# Fitting a Minibinder to Glutamyl-tRNA Amidotransferase

How does a small protein cover an oily patch when charged side chains lie all around it? This largely helical site on bacterial glutamyl-tRNA amidotransferase mixes leucines and a phenylalanine with both acidic and basic residues. Burying hydrocarbon is favorable, but taking water away from an unpaired charge is costly.

The target sequence is: MLRNTLNAAMKESMKSGDKERLSAIRLILANVKQKDIDVRVTGNMEGISDTQILQVLQTMIKQRRDSIDLFDKGNRPDLIEKEQVEIAVIESFLPQQMTDAEIETAIRQAIQEMAAKTPQDMGRVMACLKDLYAGKMDFGKASLLVKQKLM

The starting 63-residue minibinder is: RALSPKEVQELFKRLRADAKREIKEQLSQGGPSEETDLALEYFVRFQRFWERFPLEYMDRYFQ

Modelled complex:
């Protein structure tokens, strides 16, 4: 489904002549292709799932935000702007983002459902959140909140 | 021996991390300069090059 959405968006960007959007979508598809190849060693010849594609998008965004921090230290707003354009395109393929209140509620529910009590349970809680909310929340931020709640 | 495509990808990830660390250190020590401007431009070019040429392409060159 998401793979079809990305391919359709690429065709539309070619027709409309939106070169920046087209370029960003081609980068997305190249990253997805890389992961499709990676999973072949496990016997998966059909490619990654929609959940895994969403995780690719989030990784691409995180990498670009990390680069923006570096560019800011280098006083390079021109490079920051280019990264921000790409982030905006990538974000357009993510589902609606959860609010901070929704994220906190989801975390409490996941902790309760997993019967999580200690930091040793953090991996189970984070796996649950990533499965249910792929593309909908910042899992780096969520991991800090989960750690705080589990002490 | 010849590197596998996965080993090449890991090598590029390490090179990117090392470059990022060196640029950060230079900026901490002396702030922005012509050297850091050039290093940042190459950093971006390498990242985009790597993202556009997936592992399948590297297999062709490293088999």
């Amino acid at each position: 489904m998401l793979r079809n959405t990305l391919n359709a968006a690429m065709k539309e960007s070619m027709k409309s002549g939106d070169k920046e959007r087209l370029s960003a979508i081609r980068l997305i598809l190249a990253n997805v292709k890389q992961k499709d190849i990676d999973v072949r060693v496990t016997g998966n010849m059909e490619g990654i799932s929609d959940t895994q594609i969403l995780q690719v998008l989030q990784t691409m965004i995180k990498q670009r935000r990390d680069s923006i921090d570096l560019f800011d230290k280098g006083n390079r707003p021109d490079l920051i702007e280019k990264e921000q354009v790409e982030i905006a395109v990538i974000e357009s393929f993510l589902p609606q983002q959860m609010t901070d209140a929704e994220i906190e509620t989801a975390i409490r529910q996941a902790i309760q459902e997993m019967a999580a009590k200690t930091p040793q349970d953090m991996g189970r809680v984070m796996a649950c959140l990533k499965d249910l909310y792929a593309g909908k929340m910042d899992f780096g931020k969520a991991s800090l909140l989960v750690k705080q709640k589990l002490m | 021996r010849a590197l596998s495509p996965k080993e090449v990808q890991e090598l590029f990830k390490r090179l990117r991390a090392d470059a990022k660390r060196e640029i950060k250190e230079q900026l901490s020590q002396g702030g922005p300069s012509e050297e850091t401007d050039l290093a940042l431009e190459y950093f971006v070019r390498f990242q985009r090059f790597w993202e556009r040429f997936p592992l399948e392409y590297m297999d062709r060159y490293f088999q």

All structures and binding outcomes here are computational estimates, and none has been measured. Each round edits the binder and is compared with the best design so far.

## Round 1

What happens when binder helix 2 takes Glu41→Gln, Gln47→Thr and Glu51→Gly? Predicted binding is much weaker. Originally, Glu41 and Glu51 form salt bridges with target Arg76 and Arg64 respectively, and Gln47 hydrogen-bonds to target Gln63. The variant cannot be placed reliably, and the effects of its edits cannot be separated.

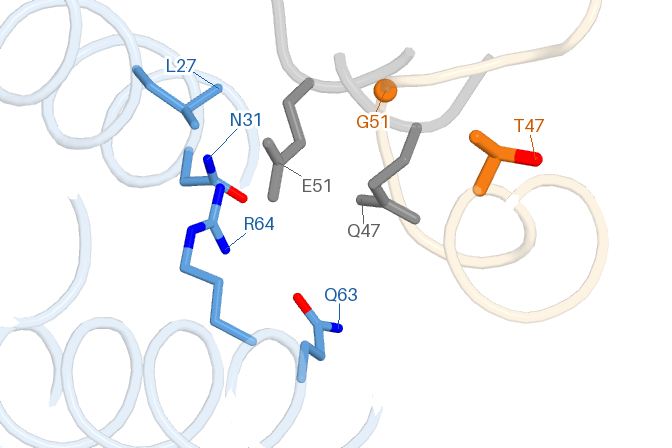
Glu51→Gly and Gln47→Thr, with old side chains gray, new ones orange, and target Leu27, Asn31, Gln63 and Arg64 blue. Only one of the repeated predictions is pictured each time, with dashes for its possible hydrogen bonds; the text follows the consensus of the predictions, so the two can differ.

## Round 2

What does Glu51→Met do alone? The modelled interaction gets far weaker, with no dependable pose. Methionine is long and flexible but cannot form glutamate's salt bridge with target Arg64, which suggests that this charge pair helps anchor helix 2.

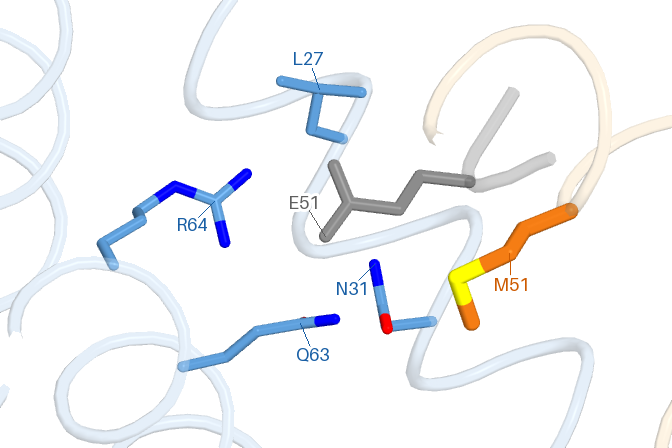
Glu51→Met, laid onto the earlier pose, near target Gln63 and Arg64.

## Round 3

How does Phe43→Arg, also in helix 2, fare? By the model, it is much less likely to bind. Phe43 rests against target Leu70, whereas the arginine variant finds no convincing placement. A charged group is probably a poor substitute for a ring on this oily surface.

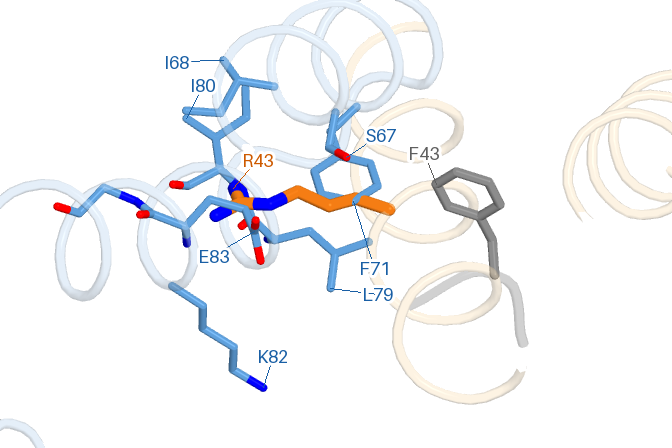
Phe43→Arg, laid onto the earlier pose, with target Ser67, Phe71, Leu79 and Glu83.

## Round 4

What about Glu56→Gln, in helix 3? Predicted binding is essentially unchanged, so the starting design stays. Glu56 only grazes target Lys33 and Ile37, and glutamine makes no lasting contact. This charge appears to contribute little.

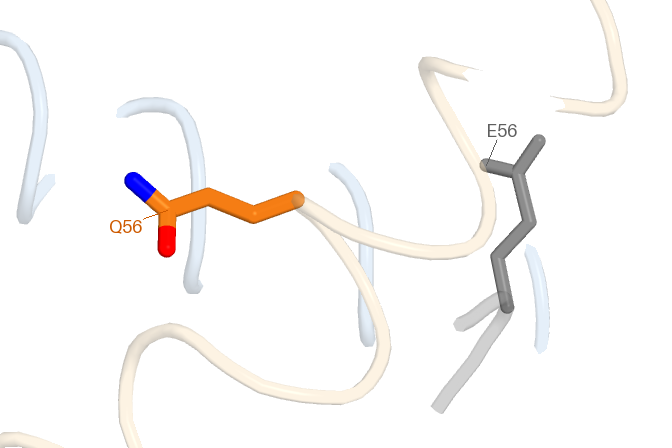
Glu56→Gln, with the old binder laid onto the new pose and no target residue close enough to draw.

## Round 5

What follows from combining Leu40→Pro, Glu51→Asp and Glu56→Val? The variant is far inferior by the score, and its pose is uncertain. Leu40 ordinarily lies against target Leu70 and Phe71, and proline may distort its helix. Aspartate keeps the charge at position 51 but may fall short of target Arg64, while position 56 has little contact to lose.

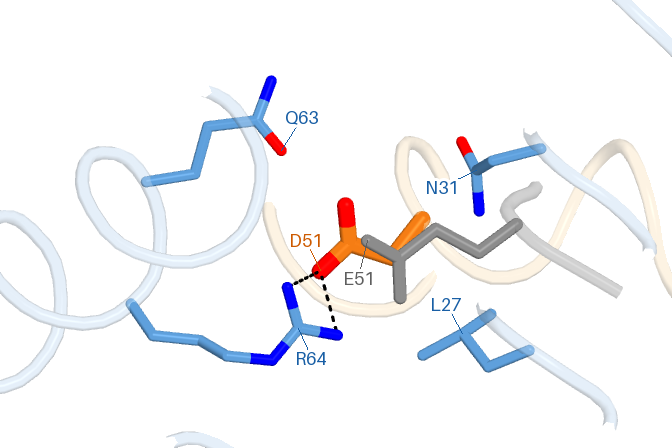
Glu51→Asp beside target Leu27, Asn31, Gln63 and Arg64.

## Round 6

What does Val44→Ala do in helix 2? Predicted binding is stronger, and this becomes the best design so far. Valine presses against target Phe71 and Leu79, while alanine only brushes them. Reduced contact does not itself explain the gain, though a smaller side chain might let the helix settle more comfortably.

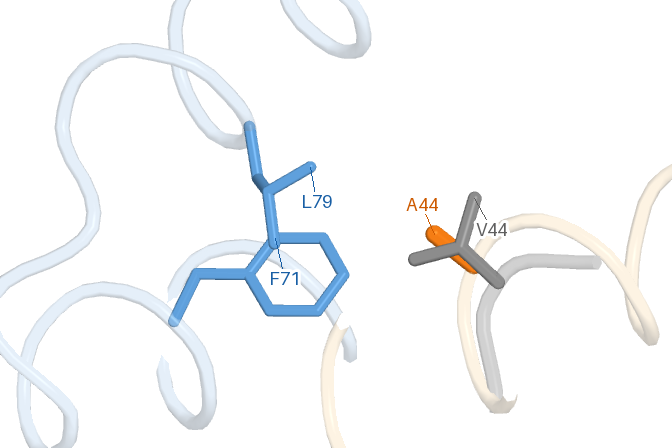
Val44→Ala beside target Phe71 and Leu79.

## Round 7

With Ala44 carried forward, what comes of Arg16→Gln, Phe43→Glu and Arg52→Lys? They are predicted to diminish binding greatly. Beforehand, Arg16 in helix 1 hydrogen-bonds to target Ser67, Phe43 covers target Leu70 and Phe71, and Arg52 leans on target Leu27. No reliable pose remains. A charge at position 43 is again suspect, but is not tested alone here.

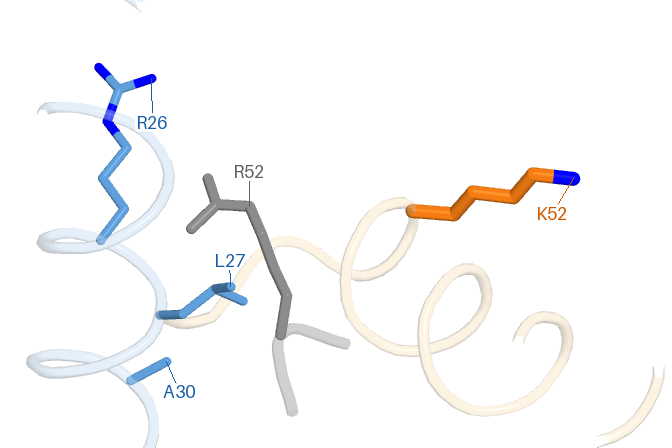
Arg52→Lys, laid onto the earlier pose, near target Arg26, Leu27 and Ala30.

## Round 8

How does the binder respond to Gln9→Val in helix 1 and Leu55→Lys in helix 3? The modelled interaction gets weaker. Position 9 stays marginal, but position 55 moves from target Gln34 and Ile37 to Ala30 and Lys33, where a second lysine may be unwelcome. Elsewhere, binder Met58 picks up target Ile37, and binder Lys24 loses target Lys73.

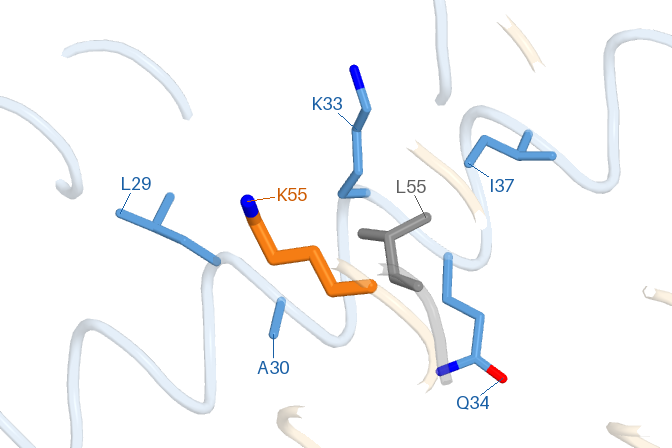
Leu55→Lys among target Ala30, Lys33, Gln34 and Ile37.

## Round 9

What do Pro32→Ala, in a loop, and Arg48→Ile, in helix 2, bring? Predicted binding is far weaker. Pro32 nestles against target Gly74, and Arg48 forms salt bridges with target Glu83 and Glu86. The variant has no trustworthy placement, perhaps because isoleucine cannot pair with those acids, or because the loop loosens.

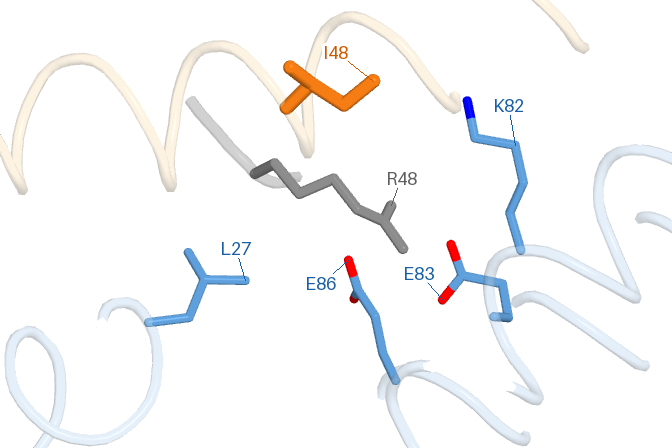
Arg48→Ile near target Leu27, Lys82, Glu83 and Glu86.

## Round 10

Where does Met58→Ile, in helix 3, leave the design? By the model, it is about as likely to bind as before, and the edit is not kept. Neither side chain holds a steady contact with the target, which fits the unchanged result.

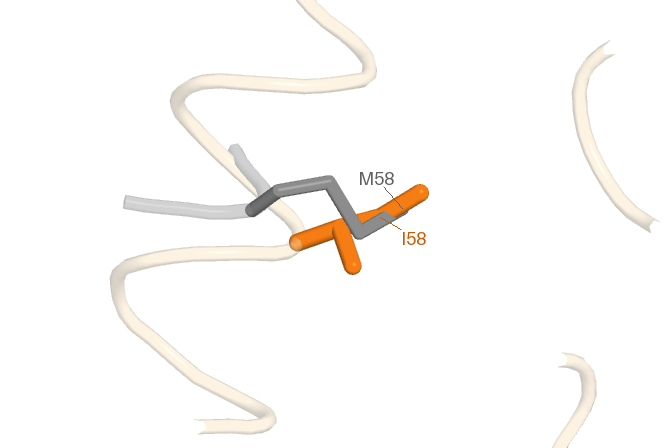
Met58→Ile, with no target residue near enough to draw.

## Round 11

What is the effect of Lys20→Arg, Asp37→Arg and Glu41→Ile? The modelled interaction gets much weaker, leaving the pose unresolved. Before the edits, Lys20 touches target Leu70, and target Arg76 makes a backbone hydrogen bond with Asp37 and a salt bridge with Glu41. Removing these acids and adding a positive charge plausibly makes helix 2 a poor partner for that arginine.

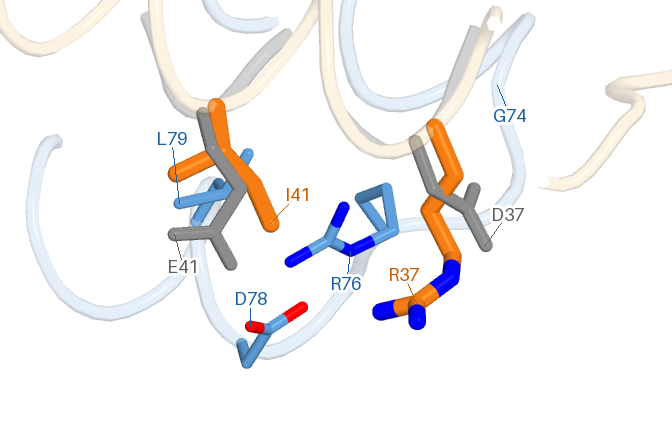
Glu41→Ile and Asp37→Arg, laid onto the earlier pose, near target Gly74, Arg76, Asp78 and Leu79.

## Round 12

How do Lys24→Glu in helix 1 and Arg48→Lys in helix 2 fare? They are predicted to boost binding, and both carry forward. Lys24 lies against target Lys73, a like charge, whereas Glu24 forms a salt bridge with it and also touches target Leu70. Lys48 keeps the bridges to target Glu83 and Glu86, remains near target Arg64, and trades target Lys82 for Leu27. Either edit could be relieving repulsion.

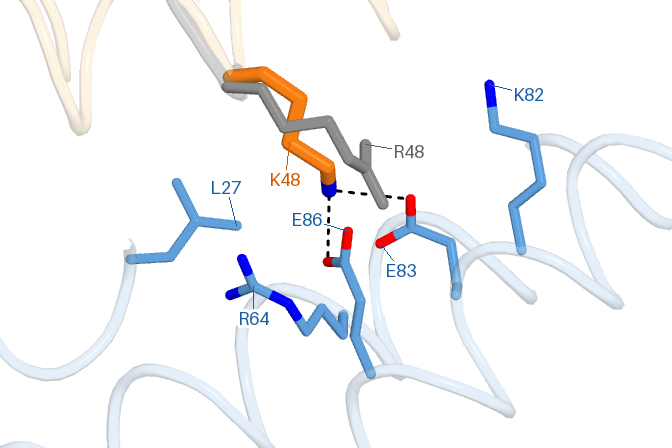
Arg48→Lys among target Leu27, Arg64, Lys82, Glu83 and Glu86.

## Round 13

What if helix 2 now takes Leu40→Ile, Phe43→Asp and Glu51→Lys? The result is greatly inferior by the score, with no credible pose. Leu40 and Phe43 normally share target Leu70 and Phe71, a poor setting for aspartate. Lysine at position 51 could also repel target Arg64, which glutamate attracts.

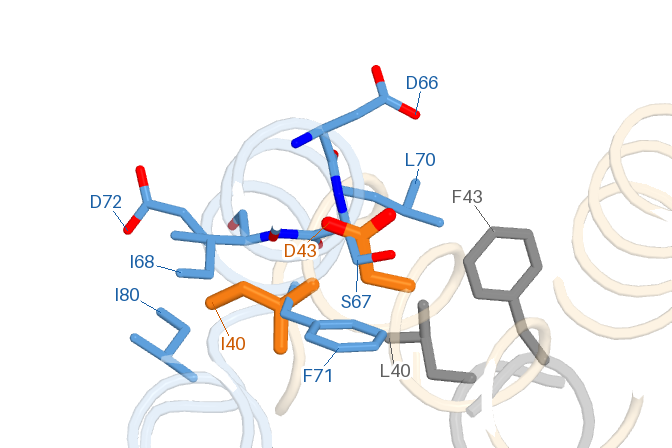
Leu40→Ile and Phe43→Asp, laid onto the earlier pose, near target Ser67, Leu70 and Phe71.

## Round 14

What about the binder's Leu27→Thr, in helix 1, together with Lys48→Trp? By the model, binding becomes much less likely. Binder Leu27 sits against target Lys73 and Gly74, and Lys48 pairs with target Glu83 and Glu86. The variant cannot be positioned with confidence. Threonine's smaller oily surface and tryptophan's uncharged bulk are both possible causes.

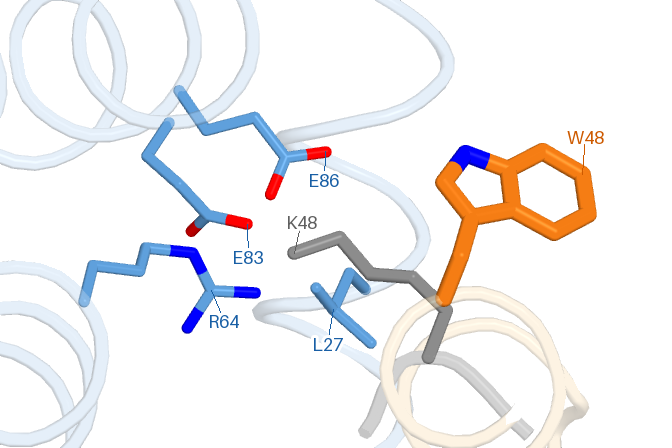
Lys48→Trp near target Leu27, Arg64, Glu83 and Glu86.

## Round 15

Where do Lys6→Asp, Glu41→Ala and Phe43→Trp lead? Predicted binding is much weaker. Position 6, in helix 1, has no stable contact either way. Ala41 gives up the salt bridge with target Arg76 and merely skims target Leu79. Trp43 still covers target Leu70 and Phe71 and adds a hydrogen bond to Ser67.

Elsewhere, binder Gln9 loses its hydrogen bond to target Asp38, and binder Arg16 loses its links to target Gln63 and Asp66. These losses may outweigh the new bond.

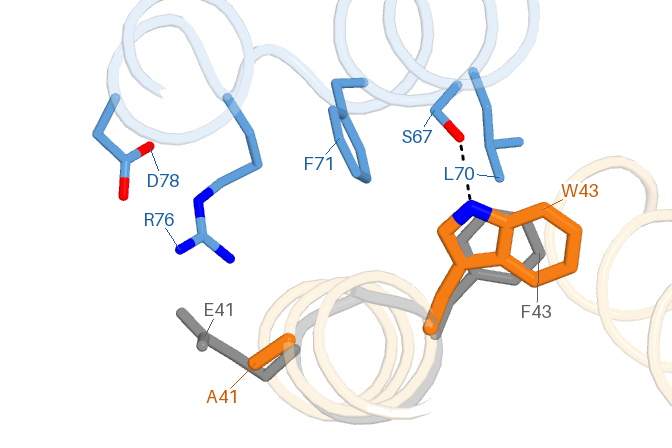
Phe43→Trp and Glu41→Ala with target Ser67, Leu70, Phe71 and Arg76.

## Round 16

What results from Lys20→Ile and Glu51→Asn? The design is inferior by the score. Ile20 keeps contact with target Leu70 but loses the salt bridge to Asp66, and Asn51 touches target Leu27 instead of pairing with Arg64. Binder Arg16 also parts from target Asp66, while binder Gln9 and Gln47 switch hydrogen-bond partners. A pose can evidently survive without Glu51, but neutral contacts seem not to replace the charge pairs.

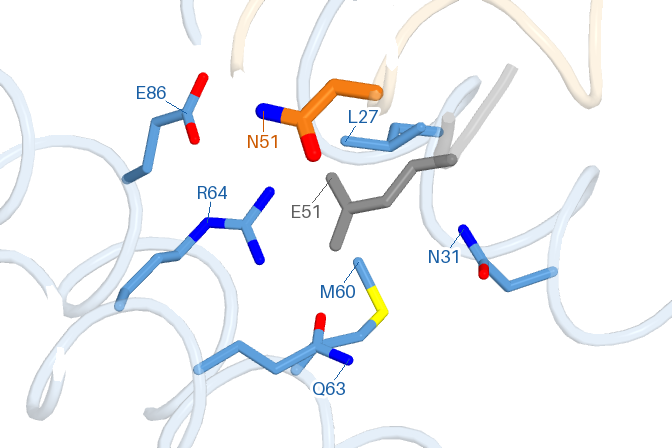
Glu51→Asn near target Leu27, Asn31, Gln63 and Arg64.

## Round 17

What happens with Pro5→Ile, Glu41→Asp and Phe62→Tyr? The modelled interaction gets stronger, and all three are kept. Position 5, in helix 1, grazes target Ile37 instead of Asp38, and loop position 62 still has no steady contact. The shorter Asp41 retains the salt bridge with target Arg76 and no longer sits close to target Asp78, possibly easing repulsion. Binder Trp50 gains a backbone hydrogen bond with target Gln34, while binder Leu55 leaves target Lys33. No single edit can claim the gain.

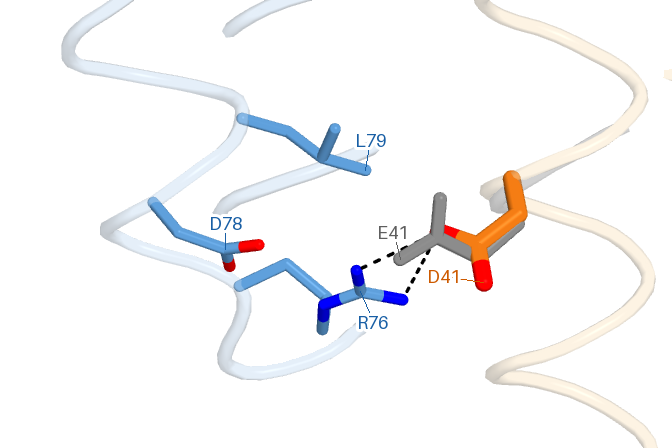
Glu41→Asp beside target Arg76, Asp78 and Leu79.

## What does this target want?

The best design overall carries Pro5→Ile, Lys24→Glu, Glu41→Asp, Val44→Ala, Arg48→Lys and Phe62→Tyr. Its predicted binding is far stronger than the starting design's, and its interface is modelled with confidence.

Its sequence is: RALSIKEVQELFKRLRADAKREIEEQLSQGGPSEETDLALDYFARFQKFWERFPLEYMDRYYQ

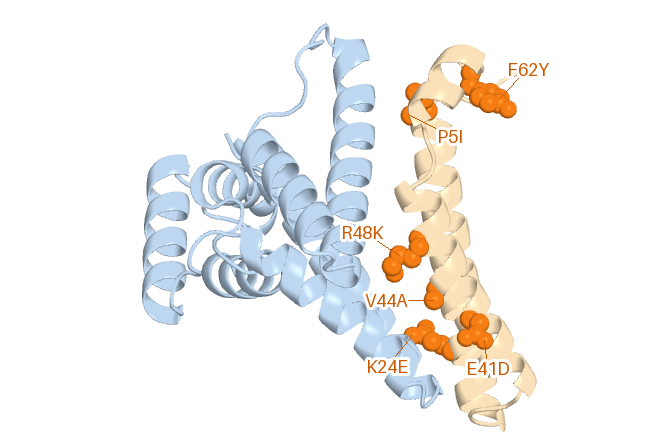
The final complex, with the target pale blue, the binder pale orange, and side chains that differ from the start as orange spheres.

The predictions favor an oily center, with binder Leu40 and Phe43 on target Leu70 and Phe71, binder Ile23 and Leu27 alongside, and a small alanine at position 44. Binder Leu55 extends the packing to target Gln34 and Ile37.

Around that center, they favor complementary charges. Acids at binder positions 37 and 41 meet target Arg76, Glu51 meets target Arg64, and Glu24 meets target Lys73. Among the binder's bases, Lys48 pairs with target Glu83 and Glu86, and Arg16 and Lys20 with target Asp66. Binder Gln47 adds a hydrogen bond to target Gln63.

The clearest predicted liabilities, each seen alone, are arginine at position 43 and methionine in place of Glu51. Combined edits also argue, less directly, against acids at 43, other replacements at 51, proline within helix 2, hydrophobic residues at 48, lysine at 55, and removing the acids that face target Arg76.